Researcher: How does a binder cover exposed leucines when they lie between lysines and a run of acidic side chains? That is the problem at this site on a SiaC family regulatory phosphoprotein domain-containing protein.

The target sequence is: MESLKIEKTLNTPFVHLDPDTGKLEIKGRSVPENPLEFYTPINDWLERFKAQAAERVLSLDVELEYFNTSSSKCLLDVFKKIAQLKASGAAVEINWWCEEFDDDMIEAGKDYQDLLENITFNIRIIAEQ

The starting minibinder is: NEEEEEEEELILLITYIKLRQILRKMERNGDDDGNGEEIKIVEIIYRAIKRALIYYIFFNDDQ

Computed backbone of the complex, before any changes:
């Protein structure tokens, strides 16, 4: 299957889903005008990946400067698809990257981590220089 | 229907986030004896909301 690559805009993150390496990335700001339209291709890609998920290793890196409430539901849907890939036989992890003093982003990551009990969900701190 | 389920899941997520914020504030204030019954009520509601949301994530029709 082909990779999915979405270029970053002011209001939407960069996305790269690489089927060959299993490296998945969402980075930037998430305040899309139409959040369902933005996230549907990502979730559709993950659904299609189920056919080859067995014994694969997948790592999703999420590094968001900011996201709105509608994106929070869409992100949960993405994490739900990651959980379904684990159920299909993949080894999965989610890395939630936060600036060291961004308490709101750290707390948001802890909320997802608490909710996703059977998924490796790592809170990763970016040290400020 | 699917639209109704999506709305329920969104409401549960928002409620879950708000309950965690409330619990964090109650823990930071550190006065358990003065509001012990309120904390227990919030925890009971939190556990119910979390259980419902976990069902939609892991055990709904996509299982």
């Amino acid at each position: 299957m082909e990779s999915l690559k979405i270029e970053k805009t002011l209001n939407t993150p960069f996305v790269h889903l690489d089927p060959d390496t299993g490296k998945l990335e969402i980075k930037g700001r998430s305040v899309p005008e139409n959040p369902l339209e933005f996230y549907t291709p990502i979730n559709d890609w993950l659904e299609r990946f189920k056919a080859q998920a067995a014994e694969r290793v997948l790592s999703l890196d999420v590094e968001l400067e900011y996201f709105n409430t509608s994106s929070s539901k869409c992100l949960l849907d993405v994490f739900k698809k990651i959980a379904q890939l684990k159920a299909s036989g993949a080894a999965v992890e989610i890395n939630w990257w936060c600036e060291e003093f961004d308490d709101d982003m750290i707390e948001a990551g802890k909320d997802y981590q608490d909710l996703l009990e059977n998924i490796t969900f790592n809170i990763r701190i970016i040290a400020e220089q | 229907n699917e639209e109704e389920e999506e709305e329920e899941e969104l409401i549960l997520l928002i409620t879950y986030i708000k309950l965690r914020q409330i619990l964090r504030k109650m823990e930071r204030n550190g006065d358990d004896d003065g509001n012990g019954e309120e904390i227990k009520i919030v925890e009971i509601i939190y556990r119910a909301i979390k259980r419902a949301l976990i069902y939609y994530i892991f055990f709904n029709d996509d299982q």

Modeller: All structures and outcomes here are computed predictions, untested by experiment. Each trial mutates the best binder so far, called the reference. The binder has 63 residues, so higher numbers always belong to the target.

Researcher: Does K50E send binding up, down or leave it flat?

Modeller: Down, by prediction. Neither the start nor this variant has a reliable pose, so contacts cannot explain it.

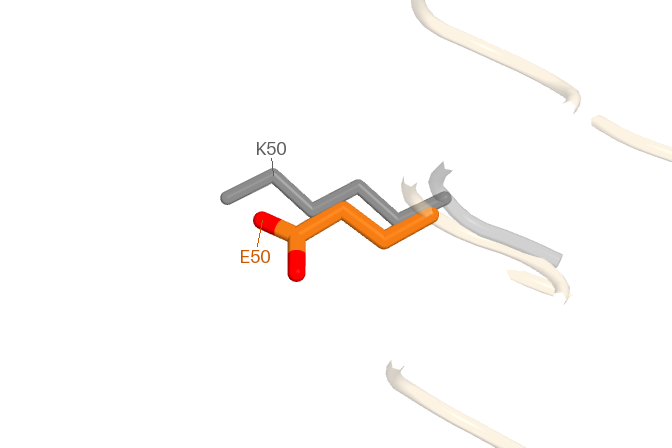
K50E, superimposed with no target residue near enough to draw; close-ups show old side chains gray, new ones orange and target residues blue. Only one of the repeated predictions is pictured each time, with dashes for its possible hydrogen bonds; the discussion ignores those that don't recur across predictions.

Researcher: Would L13I bind less well than the reference?

Modeller: Yes, less well, as modelled. It moves a side-chain branch nearer the backbone of helix 1, but the binder's placement remains uncertain.

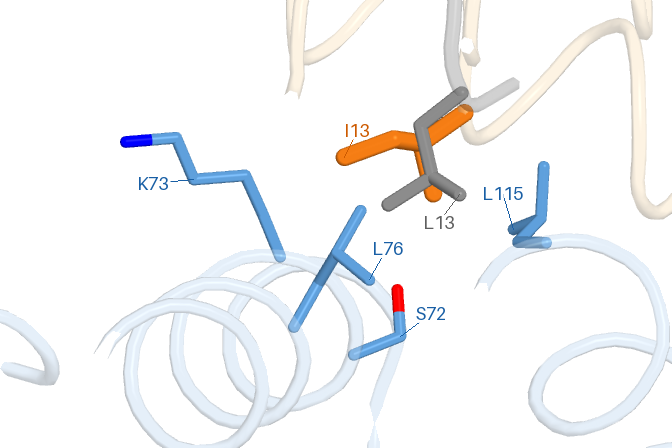
L13I with target S72, K73, L76 and L115.

Researcher: Is binding better after R20A with I57L?

Modeller: No, it is predicted to be worse. Helix 1 loses a charge and helix 2 has a side chain reshaped, with no dependable pose to apportion blame.

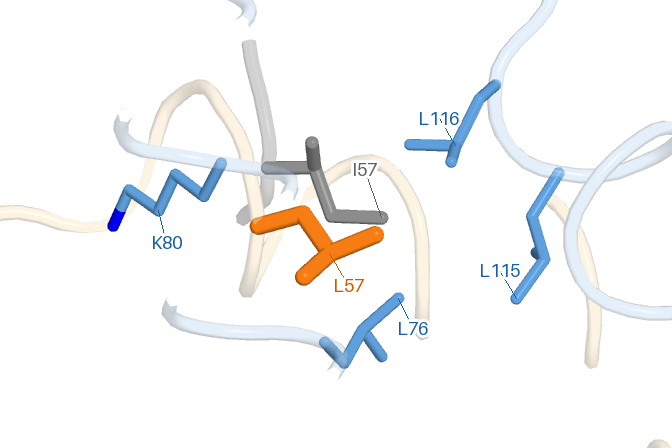
I57L with target L76, K80, L115 and L116.

Researcher: What is the expected effect of Y16N?

Modeller: It is expected to diminish binding. A small amide replaces an aromatic ring on helix 1, again without trustworthy contacts to interpret.

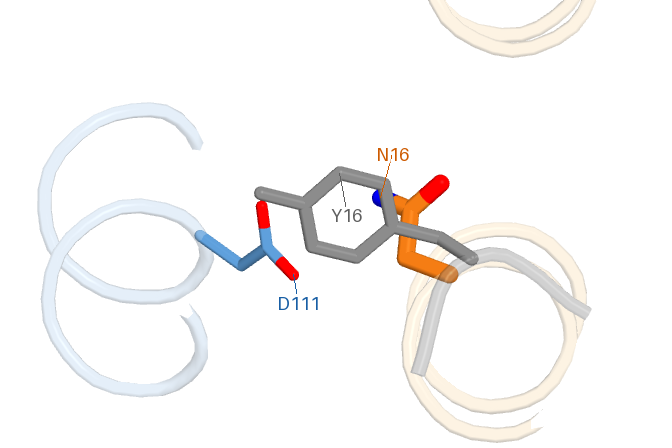
Y16N, superimposed, with target D111.

Researcher: How would binding shift with E6Q and I54Q?

Modeller: It is predicted to strengthen greatly, and this becomes the reference. A definite pose emerges: Q6 on helix 1 hydrogen-bonds to target K73, and Q54 on helix 2 to E117 and the L115 backbone. Neutral amides plausibly suit these polar partners, but neither mutation can take sole credit.

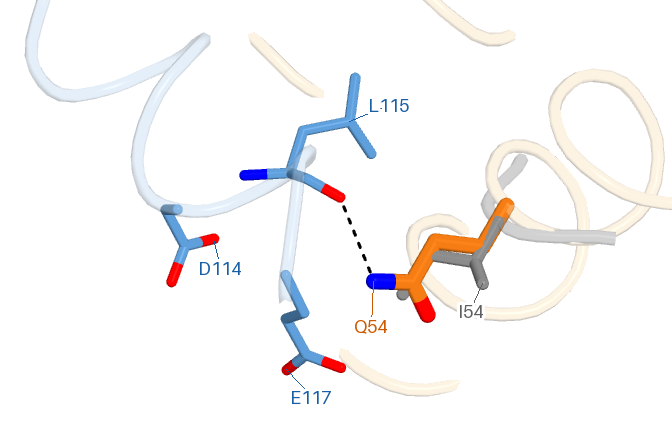
I54Q with target D114, L115 and E117.

Researcher: Up, down or flat for Y56Q?

Modeller: Flat, by prediction, so the reference stays. Y56 on helix 2 has a backbone hydrogen bond with target K80, whereas glutamine only grazes that lysine. The tyrosine seems dispensable in this design.

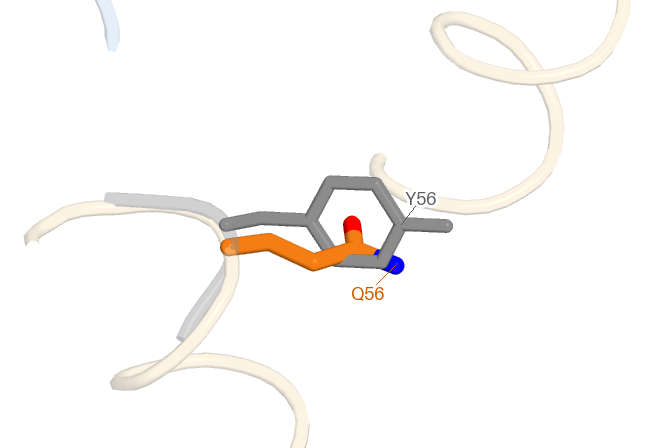
Y56Q, with no target residue near enough to draw.

Researcher: Would I57L alone bind less well?

Modeller: No, it is predicted to bind better, and is kept. Both side chains nestle against target L76, K80, L115 and L116, so leucine's shape may simply fit better. Elsewhere, binder L10 gains contact with T69, and Y56 with K73. Binder E9 loses both its K80 salt bridge and an unfavorable approach to D77, while Y16 loses a hydrogen bond to the L115 backbone.

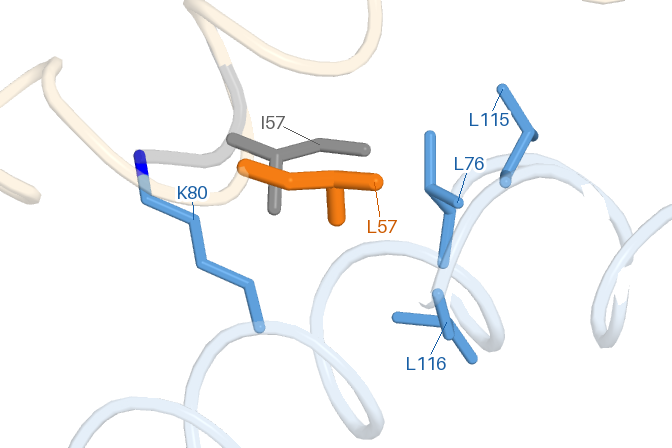
I57L with target L76, K80, L115 and L116.

Researcher: Is binding better after R20A with Y56E?

Modeller: No, far worse in the prediction, with no credible pose. Binder R20 had salt bridges to target D111 and D114, and Y56 hydrogen bonds to K73 and D77. Either loss could contribute.

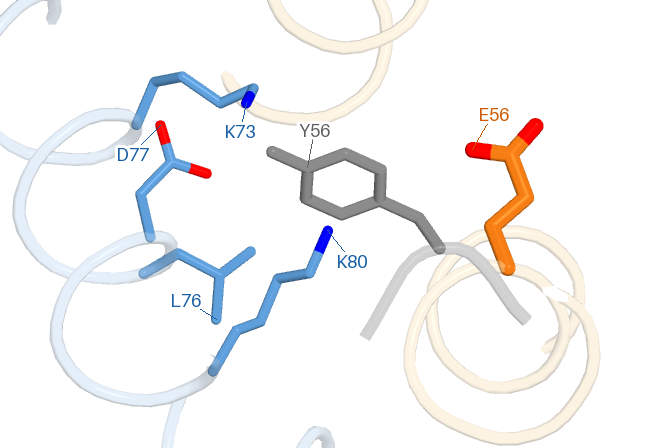
Y56E with target K73, L76, D77 and K80.

Researcher: What should I expect from E5K?

Modeller: Essentially no effect on predicted binding, so it is dropped. Neither residue at this helix 1 position steadily contacts the target, though binder Q54 picks up a hydrogen bond to E117.

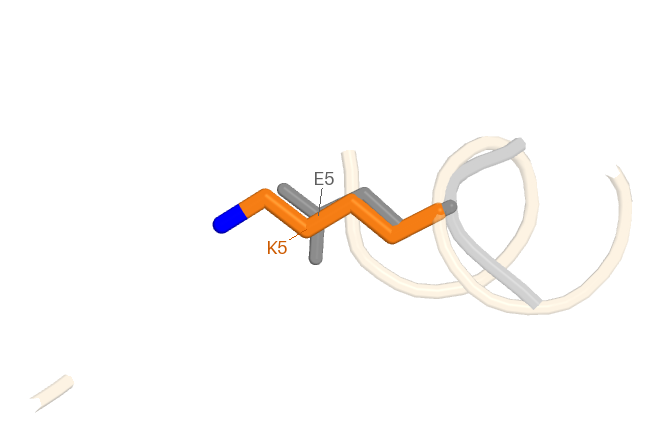
E5K, with no target residue near enough to draw.

Researcher: How would binding shift with F58L?

Modeller: The prediction is that it weakens. F58 on helix 2 rests against target A83, L116 and I119, while leucine makes no lasting contact, probably for lack of reach. Binder Y56 also loses its K73 and L76 contacts.

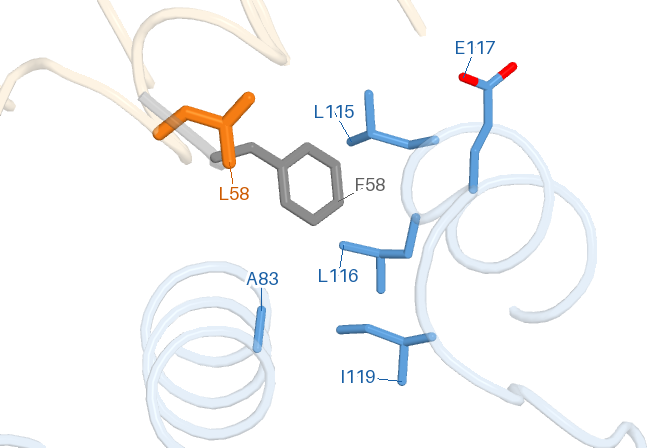
F58L with target A83, L115, L116, E117 and I119.

Researcher: R20A alone: up, down or flat?

Modeller: Sharply down, as computed. Arginine lies against target D111 and D114 and pairs with both charges, whereas alanine scarcely reaches D111. This acidic patch appears to need a long, positive partner.

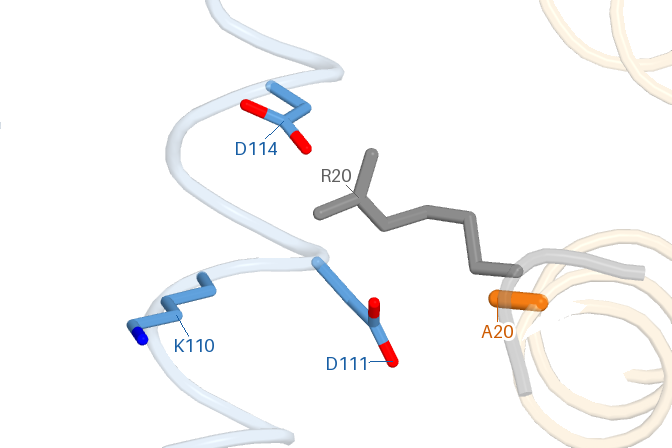
R20A with target K110, D111 and D114.

Researcher: Would L53E bind less well than the reference?

Modeller: Yes, far less well, by prediction. L53 on helix 2 covers target L115, and with glutamate the pose becomes uncertain. Pressing a carboxylate against leucine probably costs it water without supplying a partner.

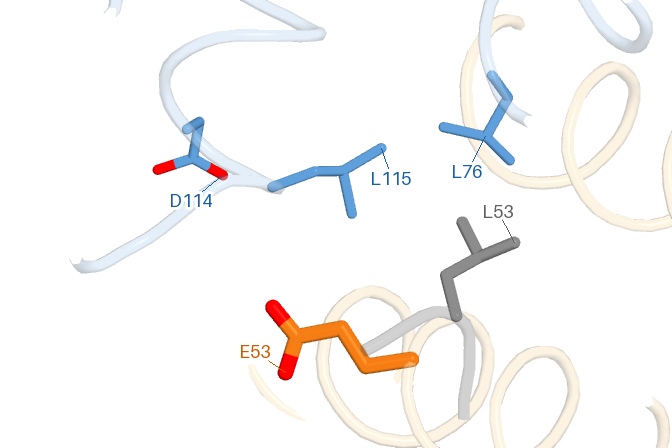
L53E, overlaid on the reference pose, with target L76, D114 and L115.

Researcher: Is binding better after K50N, or not?

Modeller: It is predicted to be much worse. K50 on helix 2 forms salt bridges with target D114 and E117. Short, neutral asparagine cannot reproduce them, which may be why no clear pose remains.

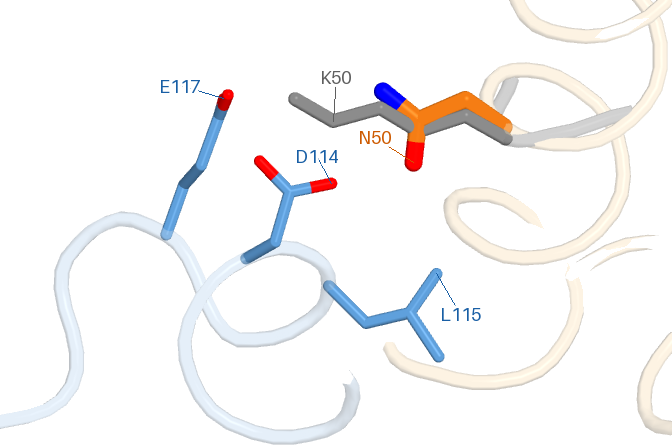
K50N, overlaid on the reference pose, with target D114, L115 and E117.

Researcher: What is the expected effect of Y56E alone?

Modeller: Binding is expected to diminish. Tyrosine's packing and its hydrogen bonds to target K73 and D77 disappear, leaving the backbone bond with K80. Binder L57 and F58 also lose L116. Since glutamine was tolerated, negative charge near D77 may be the trouble, although that trial used an earlier reference.

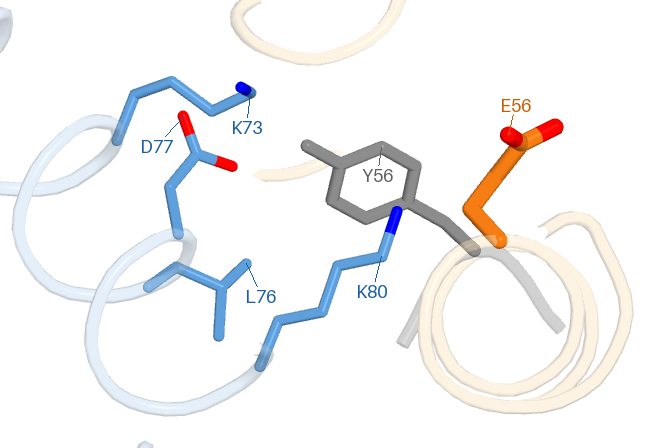
Y56E with target K73, L76, D77 and K80.

Researcher: How would binding shift with R20Q?

Modeller: It would likely weaken greatly, according to the model. Glutamine still touches target D111, but both salt bridges go. Together with alanine, this suggests that contact cannot substitute for charge.

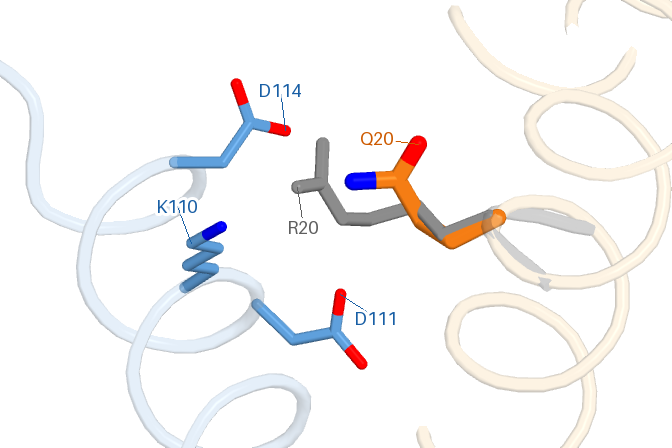
R20Q with target K110, D111 and D114.

Researcher: Up, down or flat for K50I?

Modeller: Far down, by prediction, and the binder has no settled placement. Isoleucine offers hydrocarbon but nothing to pair with target D114 and E117, again pointing to lysine's charge.

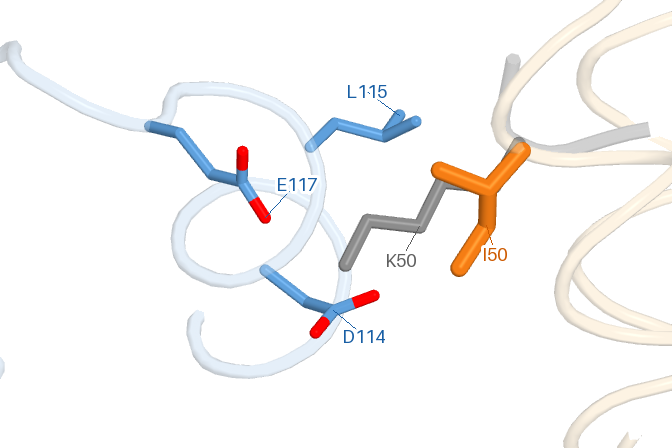
K50I, overlaid on the reference pose, with target D114, L115 and E117.

Researcher: Would E9I bind less well?

Modeller: No, it is modelled to bind better and becomes the reference. On helix 1, isoleucine gives up glutamate's salt bridge to target K73 but still lies against that lysine. It may suit lysine's hydrocarbon stem while removing an acid that approaches D77 in several variants. The gain comes despite binder Y56 losing its packing against K73, and N60 a backbone hydrogen bond with K80.

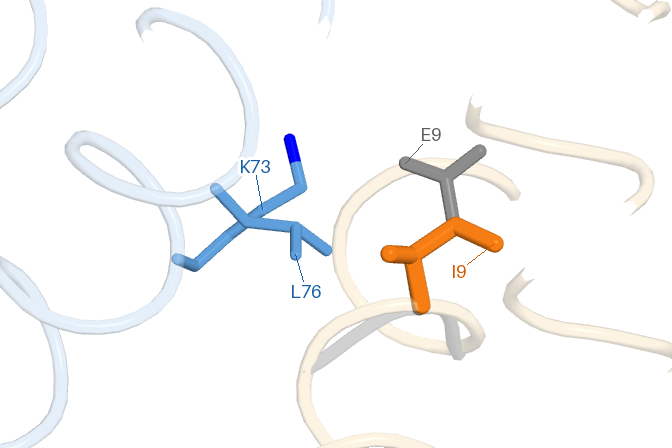
E9I with target K73 and L76.

Researcher: Is binding better after K50D with L57W?

Modeller: No, predicted binding is far worse, with no reliable pose. Aspartate puts an acid where lysine paired with target D114 and E117, and tryptophan may crowd leucine's place among L76, K80, L115 and L116. Their effects cannot be separated.

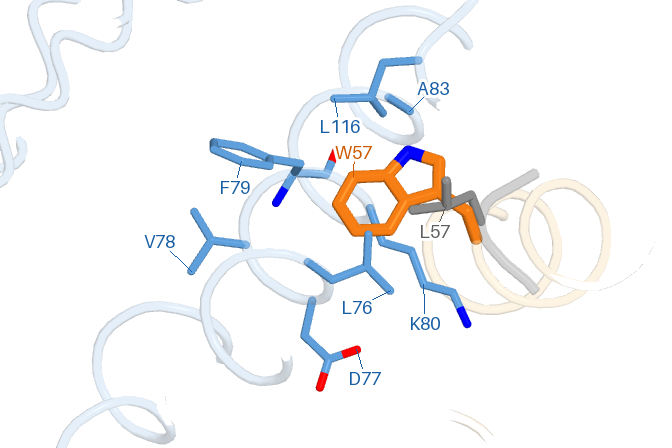
L57W, overlaid on the reference pose, with target residues including L76, K80, A83 and L116.

Researcher: What is the expected effect of Y16F with Y56E?

Modeller: The pair is expected to reduce binding. Phenylalanine keeps tyrosine's packing against target D111, D114 and L115 but loses the D114 hydrogen bond, while E56 merely brushes K80. Y56E was already unfavorable alone, so the cost of Y16F, if any, is unclear.

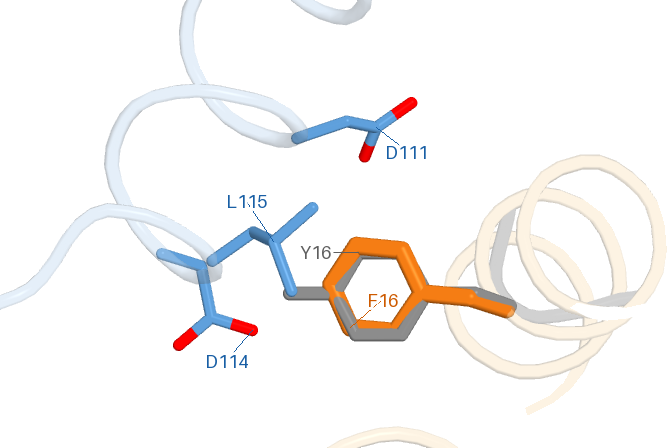
Y16F with target D111, D114 and L115.

Researcher: Which design comes out best overall?

Modeller: The one carrying E6Q, E9I, I54Q and I57L. It has a confidently modelled interface and is predicted to bind far better than the start.

Its sequence is: NEEEEQEEILILLITYIKLRQILRKMERNGDDDGNGEEIKIVEIIYRAIKRALQYYLFFNDDQ

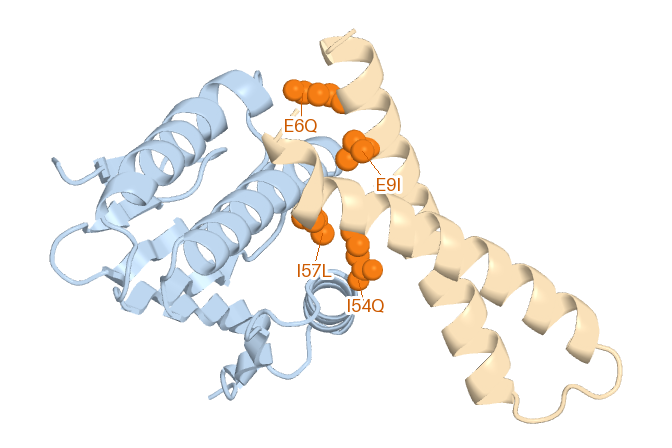
The final complex, with the target pale blue, the binder pale orange and the mutated side chains as orange spheres.

Researcher: So what does this target want from a binder?

Modeller: The predictions favor long, positive side chains facing its acids: binder R20 against D111 and D114, and K50 against D114 and E117. Binder R24 also pairs with E107 and D111, though no trial probes it.

They favor well-fitted hydrophobic residues over the target's leucines: binder L53 on L115, L57 among L76, L115 and L116, and the larger F58 reaching A83, L116 and I119. Beside target K73, isoleucine at binder position 9 is preferred to glutamate, even at the price of a salt bridge.

Around that core, binder Y16 and Y56 combine packing with hydrogen bonds, and Q54 bonds to the L115 backbone. Q54 shares its credit with Q6, although Q6 has no steady contact in the final model.

The predictions argue against removing the positive charge at 20 or 50, placing an acid at 53 or 56, and trading the ring at 58 for a smaller side chain.